Engineer: Which surface of the target does this antibody Fv cover?

Analyst: It covers part of the beta sheet of acylphosphatase from Sorangium cellulosum, along with a long loop near the C-terminus that mixes aromatic and charged side chains. Every structure and change in binding here is computed, and none is measured.

Engineer: The target sequence is: MGLKQVQLFVRGRVQGVFFRASTQREAKRLGLTGWVKNRSDGSVEVLAEGEEDELKELIAWANRGPSAARVERVDVRWRGFSGDFFDFRITD

The starting design is: VH: QVQLVQSGAEVKKPGASVKVSCKASGYDFIKGIIHWVRQAPGQGLEWMGYINVNFNVQKYAQNFQDRVTMTRDTSISTAYMELSRLRSDDTAVYYCARGVYDKDIPSGLLYWGQGTTVTVSS VL: DIVMSQSPSSLSASVGDRVTITCKSSQSIRYESFDEYFLAWYQQKPGKSPKLLIYWADSLESGVPDRFSGSGSGTDFTLTISSLQPEDFATYYCQQYANGNTFGQGTKLEIK

I'll mark the binder's heavy and light chains HC and LC, numbering each sequentially. Each mutant is built on the incumbent, the best design so far.

HC N54 grazes target T33, HC G99 target F86, and LC Y31 target F85. If the binder carried HC N54D + HC G99S + LC Y31P, would binding get stronger?

Analyst: No, it is predicted to weaken instead. No reliable pose emerges, and the blame can't be assigned to any one substitution.

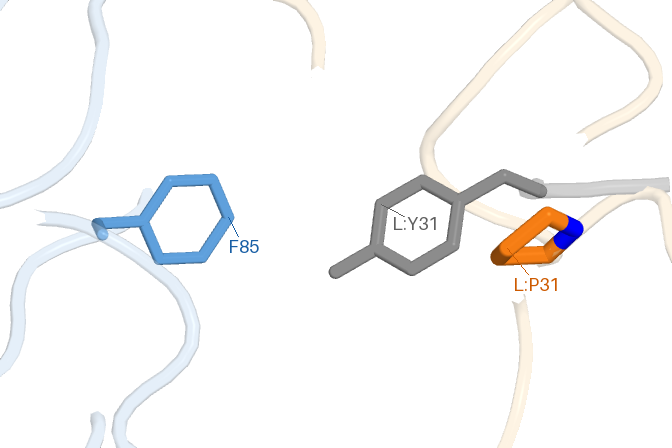
LC Y31P beside target F85, with the old side chain gray, the new one orange and target residues blue. In every panel, a dashed line is a polar contact in that particular model; the text counts only contacts that most of the models share.

Engineer: HC F55, in CDR-H2, rests against target L3, T33, G50 and F81. Should HC F55S count as a gain-of-binding mutant?

Analyst: No, it loses predicted binding. Its placement is uncertain, but serine is probably too small and polar to cover this largely nonpolar patch.

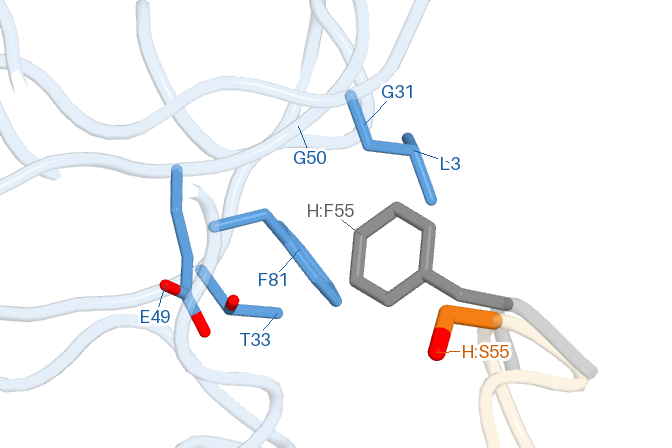
HC F55S with target L3, T33, G50 and F81.

Engineer: HC G99, in CDR-H3, only brushes target F86. Does HC G99Y hurt binding?

Analyst: Yes, it is expected to hurt. There is no dependable pose to inspect, though a bulky ring in place of glycine may crowd or reshape the loop's base.

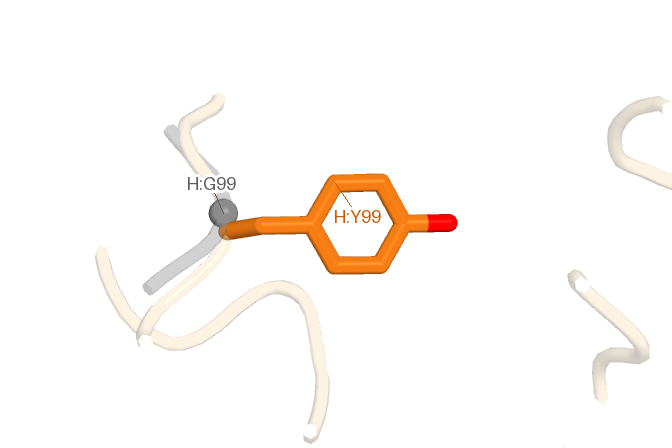
HC G99Y, with no target residue near enough to draw.

Engineer: HC G32 and HC V100 skim target F86, while HC P106 sits against target F85. How does HC G32Y + HC V100F + HC P106L stack up against the incumbent?

Analyst: Behind it on predicted binding, so the starting design stays. The pose is unresolved. All three side chains grow, which suggests crowding without identifying a culprit.

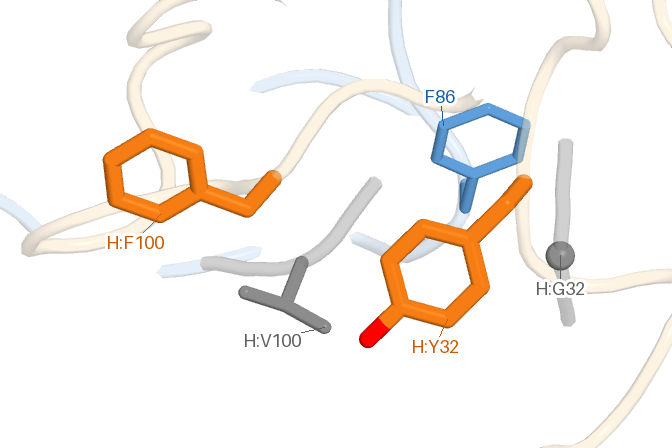
HC G32Y and HC V100F near target F86.

Engineer: HC Y101, in CDR-H3, lies against target F86 and R89 and hydrogen-bonds to the F86 backbone. Does HC Y101P weaken or strengthen binding?

Analyst: It strengthens predicted binding and becomes the incumbent. The tyrosine's contacts go, but the backbones of HC P101 and HC D102 now hydrogen-bond to target R89. HC D104 also meets target T91, and LC Y31 gains a hydrogen bond to target W35. Proline restricts the backbone, so it may favor a loop shape that seats both chains better.

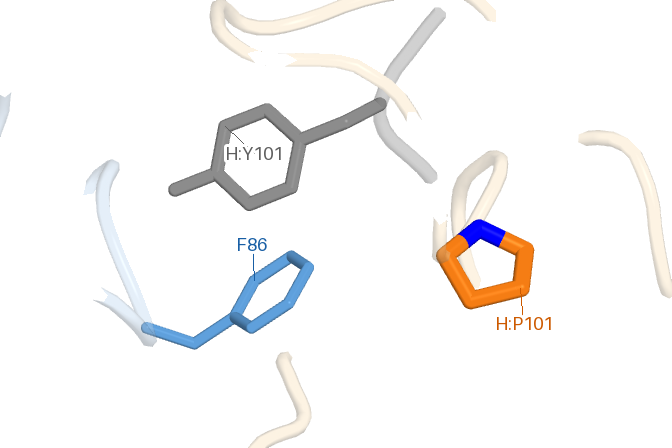
HC Y101P next to target F86.

Engineer: LC F34, in CDR-L1, now nestles against target W35, K37 and T91. How would LC F34R change engagement with the target?

Analyst: It greatly weakens modelled engagement, and no trustworthy pose results. Arginine likely forfeits the aromatic fit while bringing positive charge near target K37.

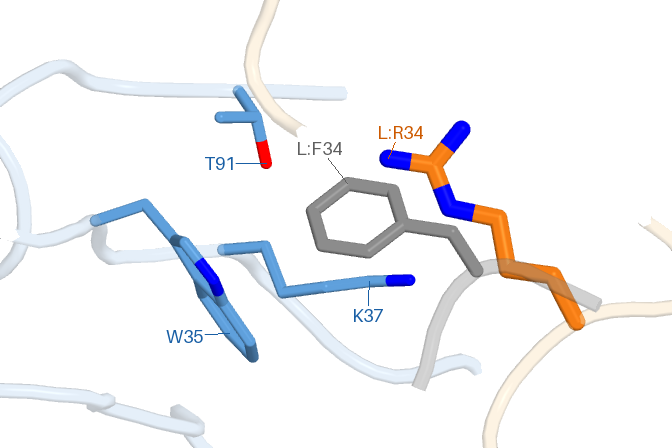
LC F34R with target W35, K37 and T91.

Engineer: HC N54, in CDR-H2, hardly reaches target T33. If the binder carried HC N54K, would binding get stronger?

Analyst: Yes, it is predicted to, and the substitution is kept. Lysine lies against target G31 and T33, so its longer chain probably spans a gap that asparagine leaves.

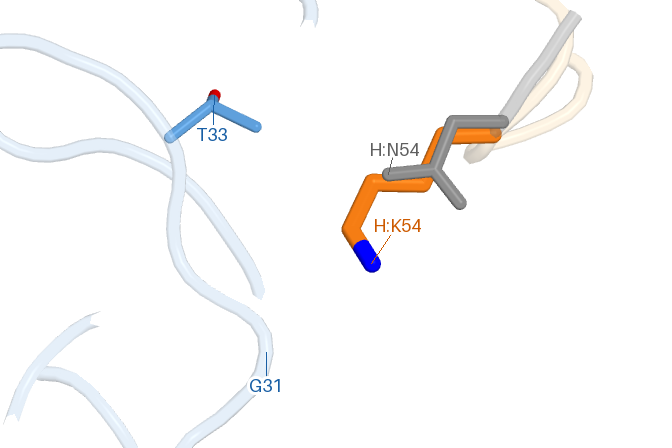
HC N54K beside target G31 and T33.

Engineer: HC K103, in CDR-H3, makes only glancing contact with target R89. Should HC K103S be considered a gain of binding?

Analyst: No, the computed loss is large. Serine still grazes target R89, and HC K59 even gains a hydrogen bond to the backbone of target S82. The contacts don't explain this result.

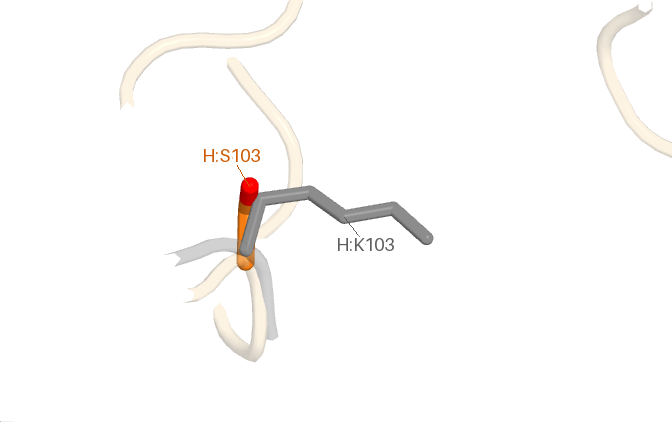
HC K103S, with no target residue in drawing range.

Engineer: Back to LC F34 and its contacts with target W35, K37 and T91. Does LC F34N hurt binding?

Analyst: Yes, predicted binding suffers badly, and the pose is uncertain. Since neutral asparagine fails as arginine does, losing the ring is a likelier common cause than charge.

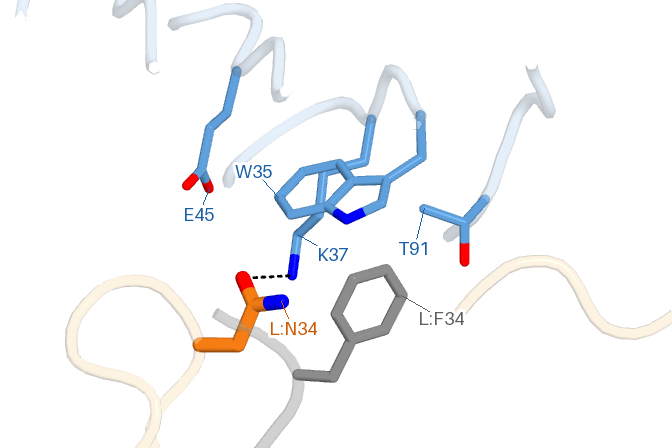
LC F34N with target W35, K37, E45 and T91.

Engineer: LC R30, in CDR-L1, has no lasting contact with the target. How does LC R30L compare with the incumbent?

Analyst: It comes out ahead on predicted binding and is carried forward. Leucine makes no consistent contact either. HC K31 is no longer near the like-charged target K28, and HC K54 leaves target G31. The benefit may be indirect, but the contacts don't establish how.

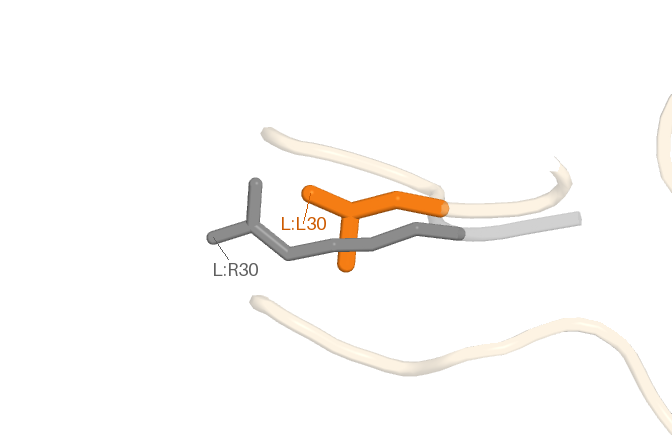
LC R30L, with no target residue close enough to show.

Engineer: HC V100, in CDR-H3, just brushes target F86. Does HC V100S weaken or strengthen binding?

Analyst: It strengthens computed binding, giving a new incumbent. Serine touches target F86 just as lightly. HC K54 regains target G31, while HC K31 slips off target F86 and nears target K28 again. Those mixed shifts offer no clear reason, though a small polar residue may suit the loop itself.

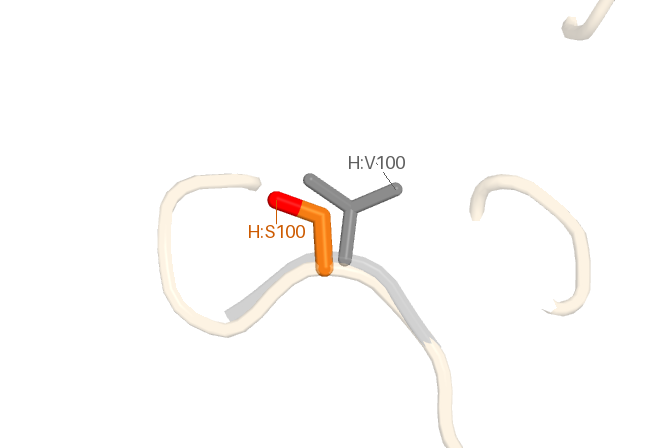
HC V100S, with no target residue near enough to draw.

Engineer: HC R98, at the base of CDR-H3, has marginal contact with target F86. How would HC R98N change engagement?

Analyst: It weakens predicted engagement. Asparagine holds no steady contact, HC K31 shifts its packing from target D87 to F86, and HC K54 loses target G31. The arginine may help position the surrounding loops.

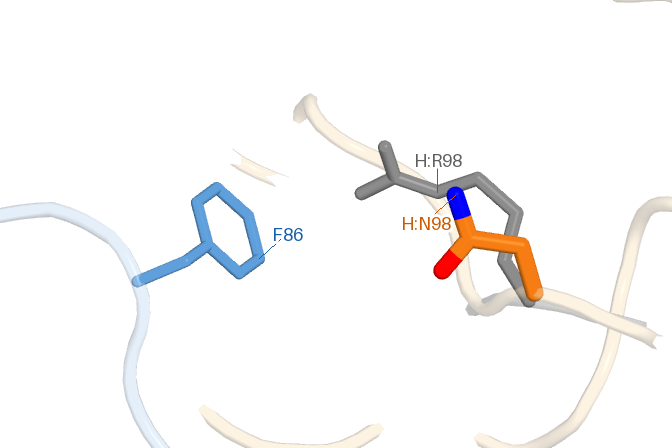
HC R98N near target F86.

Engineer: LC S33 sits against target W35, hydrogen-bonds to target E45, and bonds through its backbone to target K37. Would binding get stronger with LC S33N?

Analyst: No, it is expected to weaken. Asparagine keeps those contacts, but HC D104 loses its salt bridge to target R89, and LC Y31 its packing against target W35. Accommodating the larger side chain may disturb the wider interface.

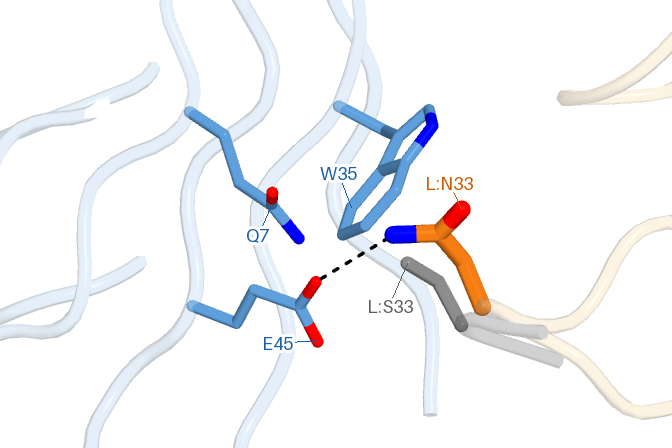
LC S33N with target Q7, W35 and E45.

Engineer: HC K31, in CDR-H1, forms a salt bridge with target D87 and lies near target K28. LC Y31 both contacts and hydrogen-bonds to target W35, and LC F34 covers target W35, K37 and T91. Is HC K31L + LC Y31L + LC F34Q a gain-of-binding mutant?

Analyst: No, it loses a great deal of predicted binding. HC L31 trades the salt bridge for contact with target F86, LC L31 disengages, and LC Q34 offers only a hydrogen bond to target T91. LC S33 also loses its bond to target E45, though HC Y50 gains one to the backbone of target G83. Stripping both rings from target W35 is plausibly costly, but this mutant can't separate the effects.

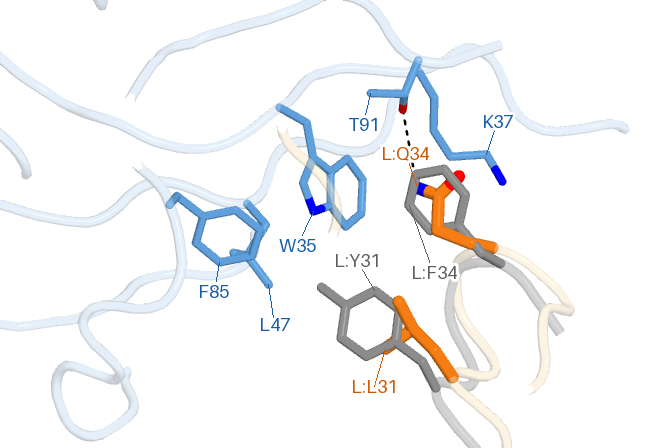
LC F34Q and LC Y31L with target W35, K37, L47, F85 and T91.

Engineer: Then take LC Y31 alone, with its hold on target W35. How does LC Y31L stack up against the incumbent?

Analyst: Far behind on predicted binding. Leucine makes no stable target contact, probably because it lacks tyrosine's reach and hydroxyl. This substitution is enough for a large loss, which leaves the effect of HC K31L unknown.

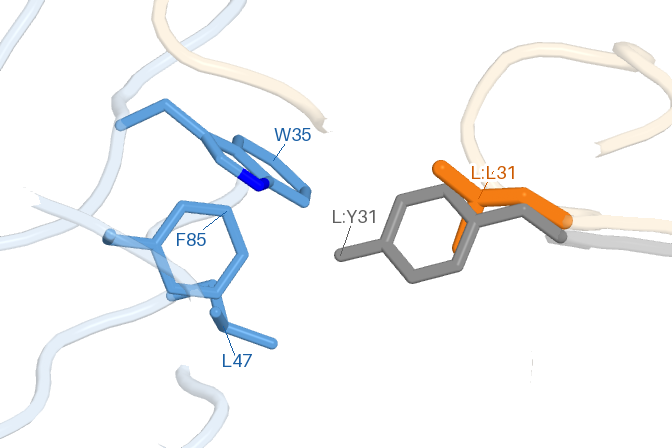
LC Y31L with target W35, L47 and F85.

Engineer: HC F55 still covers target L3, T33, G50 and F81. Does HC F55V weaken or strengthen binding?

Analyst: It weakens modelled binding. Valine merely grazes target F81, and neighboring HC K54 loses target G31. Taken with serine, this suggests that the patch needs a large side chain, and being hydrophobic isn't enough.

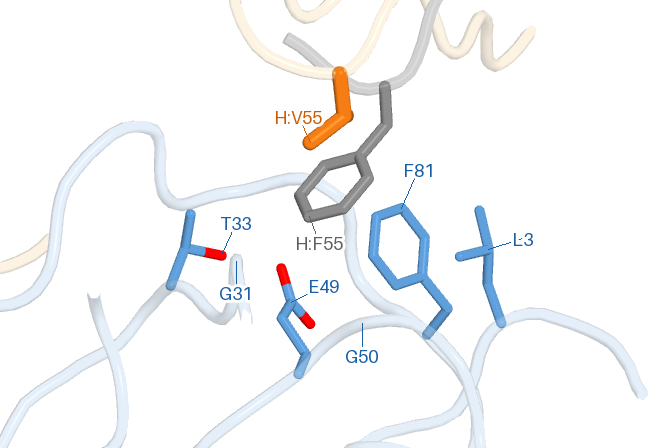
HC F55V with target L3, T33, G50 and F81.

Engineer: HC R98 remains at the fringe of target F86. Does HC R98L hurt binding?

Analyst: Yes, it is predicted to hurt. Leucine has no lasting target contact, and HC K54 again loses target G31, although HC K31 picks up target F86. With polar and nonpolar replacements both behind, arginine's length or charge probably supports the binder's own structure.

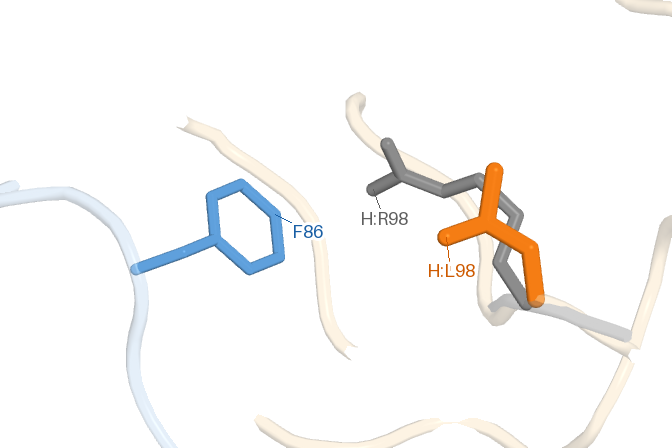
HC R98L near target F86.

Engineer: HC K54 lies against target G31 and T33, HC F55 against target L3, T33, G50 and F81, and HC D102 brushes target R89. How would HC K54Y + HC F55Y + HC D102N change engagement?

Analyst: It strengthens predicted engagement and becomes the incumbent. HC Y54 hydrogen-bonds to the backbone of target G31 and rests on target T33 and F86. HC Y55 keeps the phenylalanine's packing and adds hydrogen bonds to target T33, both side chain and backbone, and to the backbone of target E49. HC N102 still only brushes target R89. The tyrosines plausibly help by pairing ring contact with polar bonds, but no substitution is isolated.

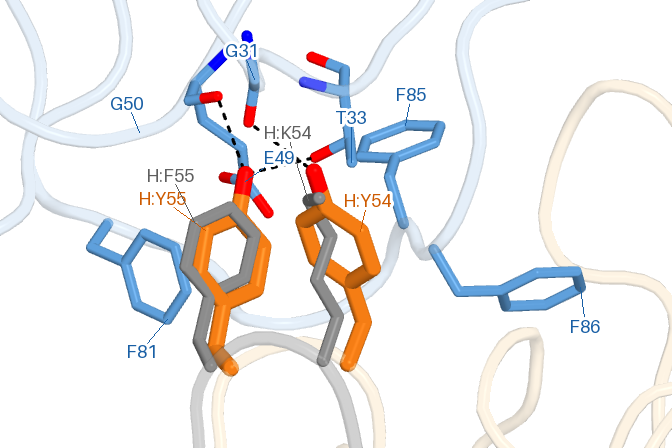
HC F55Y and HC K54Y with target G31, T33, E49, F81 and F86.

Engineer: Which design is best overall?

Analyst: That one, which differs from the start by HC N54Y + HC F55Y + HC V100S + HC Y101P + HC D102N + LC R30L. Its predicted binding is far better, and its interface is modelled with confidence.

Its sequence is: VH: QVQLVQSGAEVKKPGASVKVSCKASGYDFIKGIIHWVRQAPGQGLEWMGYINVYYNVQKYAQNFQDRVTMTRDTSISTAYMELSRLRSDDTAVYYCARGSPNKDIPSGLLYWGQGTTVTVSS VL: DIVMSQSPSSLSASVGDRVTITCKSSQSILYESFDEYFLAWYQQKPGKSPKLLIYWADSLESGVPDRFSGSGSGTDFTLTISSLQPEDFATYYCQQYANGNTFGQGTKLEIK

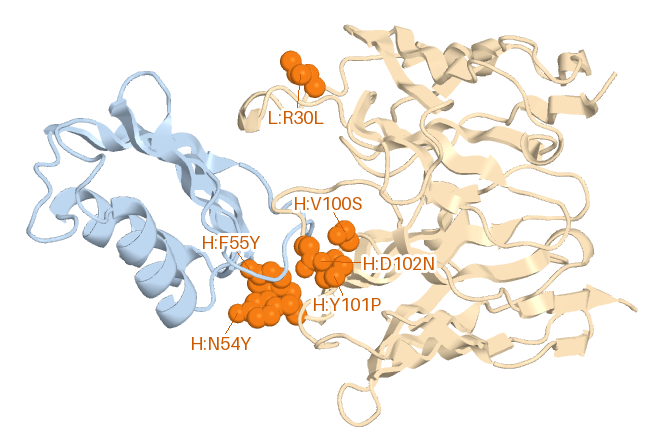
The whole final complex, with the target pale blue, the binder pale orange and side chains that differ from the start as orange spheres.

Engineer: What does this target want from a binder?

Analyst: The predictions favor aromatic rings on two patches. LC Y31 and LC F34 engage target W35, with a small serine at LC 33. A ring at HC 55 covers target L3, T33, G50 and F81, and the best design has tyrosines at both HC 54 and HC 55 bonding to the target's backbone.

Along the target's C-terminal loop, they favor proline at HC 101 and serine at HC 100. The modelled interface also keeps hydrogen bonds from HC Y50 and HC N52 to that loop's backbone, and salt bridges from HC K31 to target D87 and HC D104 to target R89, though none of these is tested alone.

The predictions argue against replacing those rings with nonaromatic side chains, or adding bulk at HC 99 or LC 33. They also favor keeping HC R98 and HC K103 and placing leucine at LC 30, so a position can matter even when it has little or no contact with the target.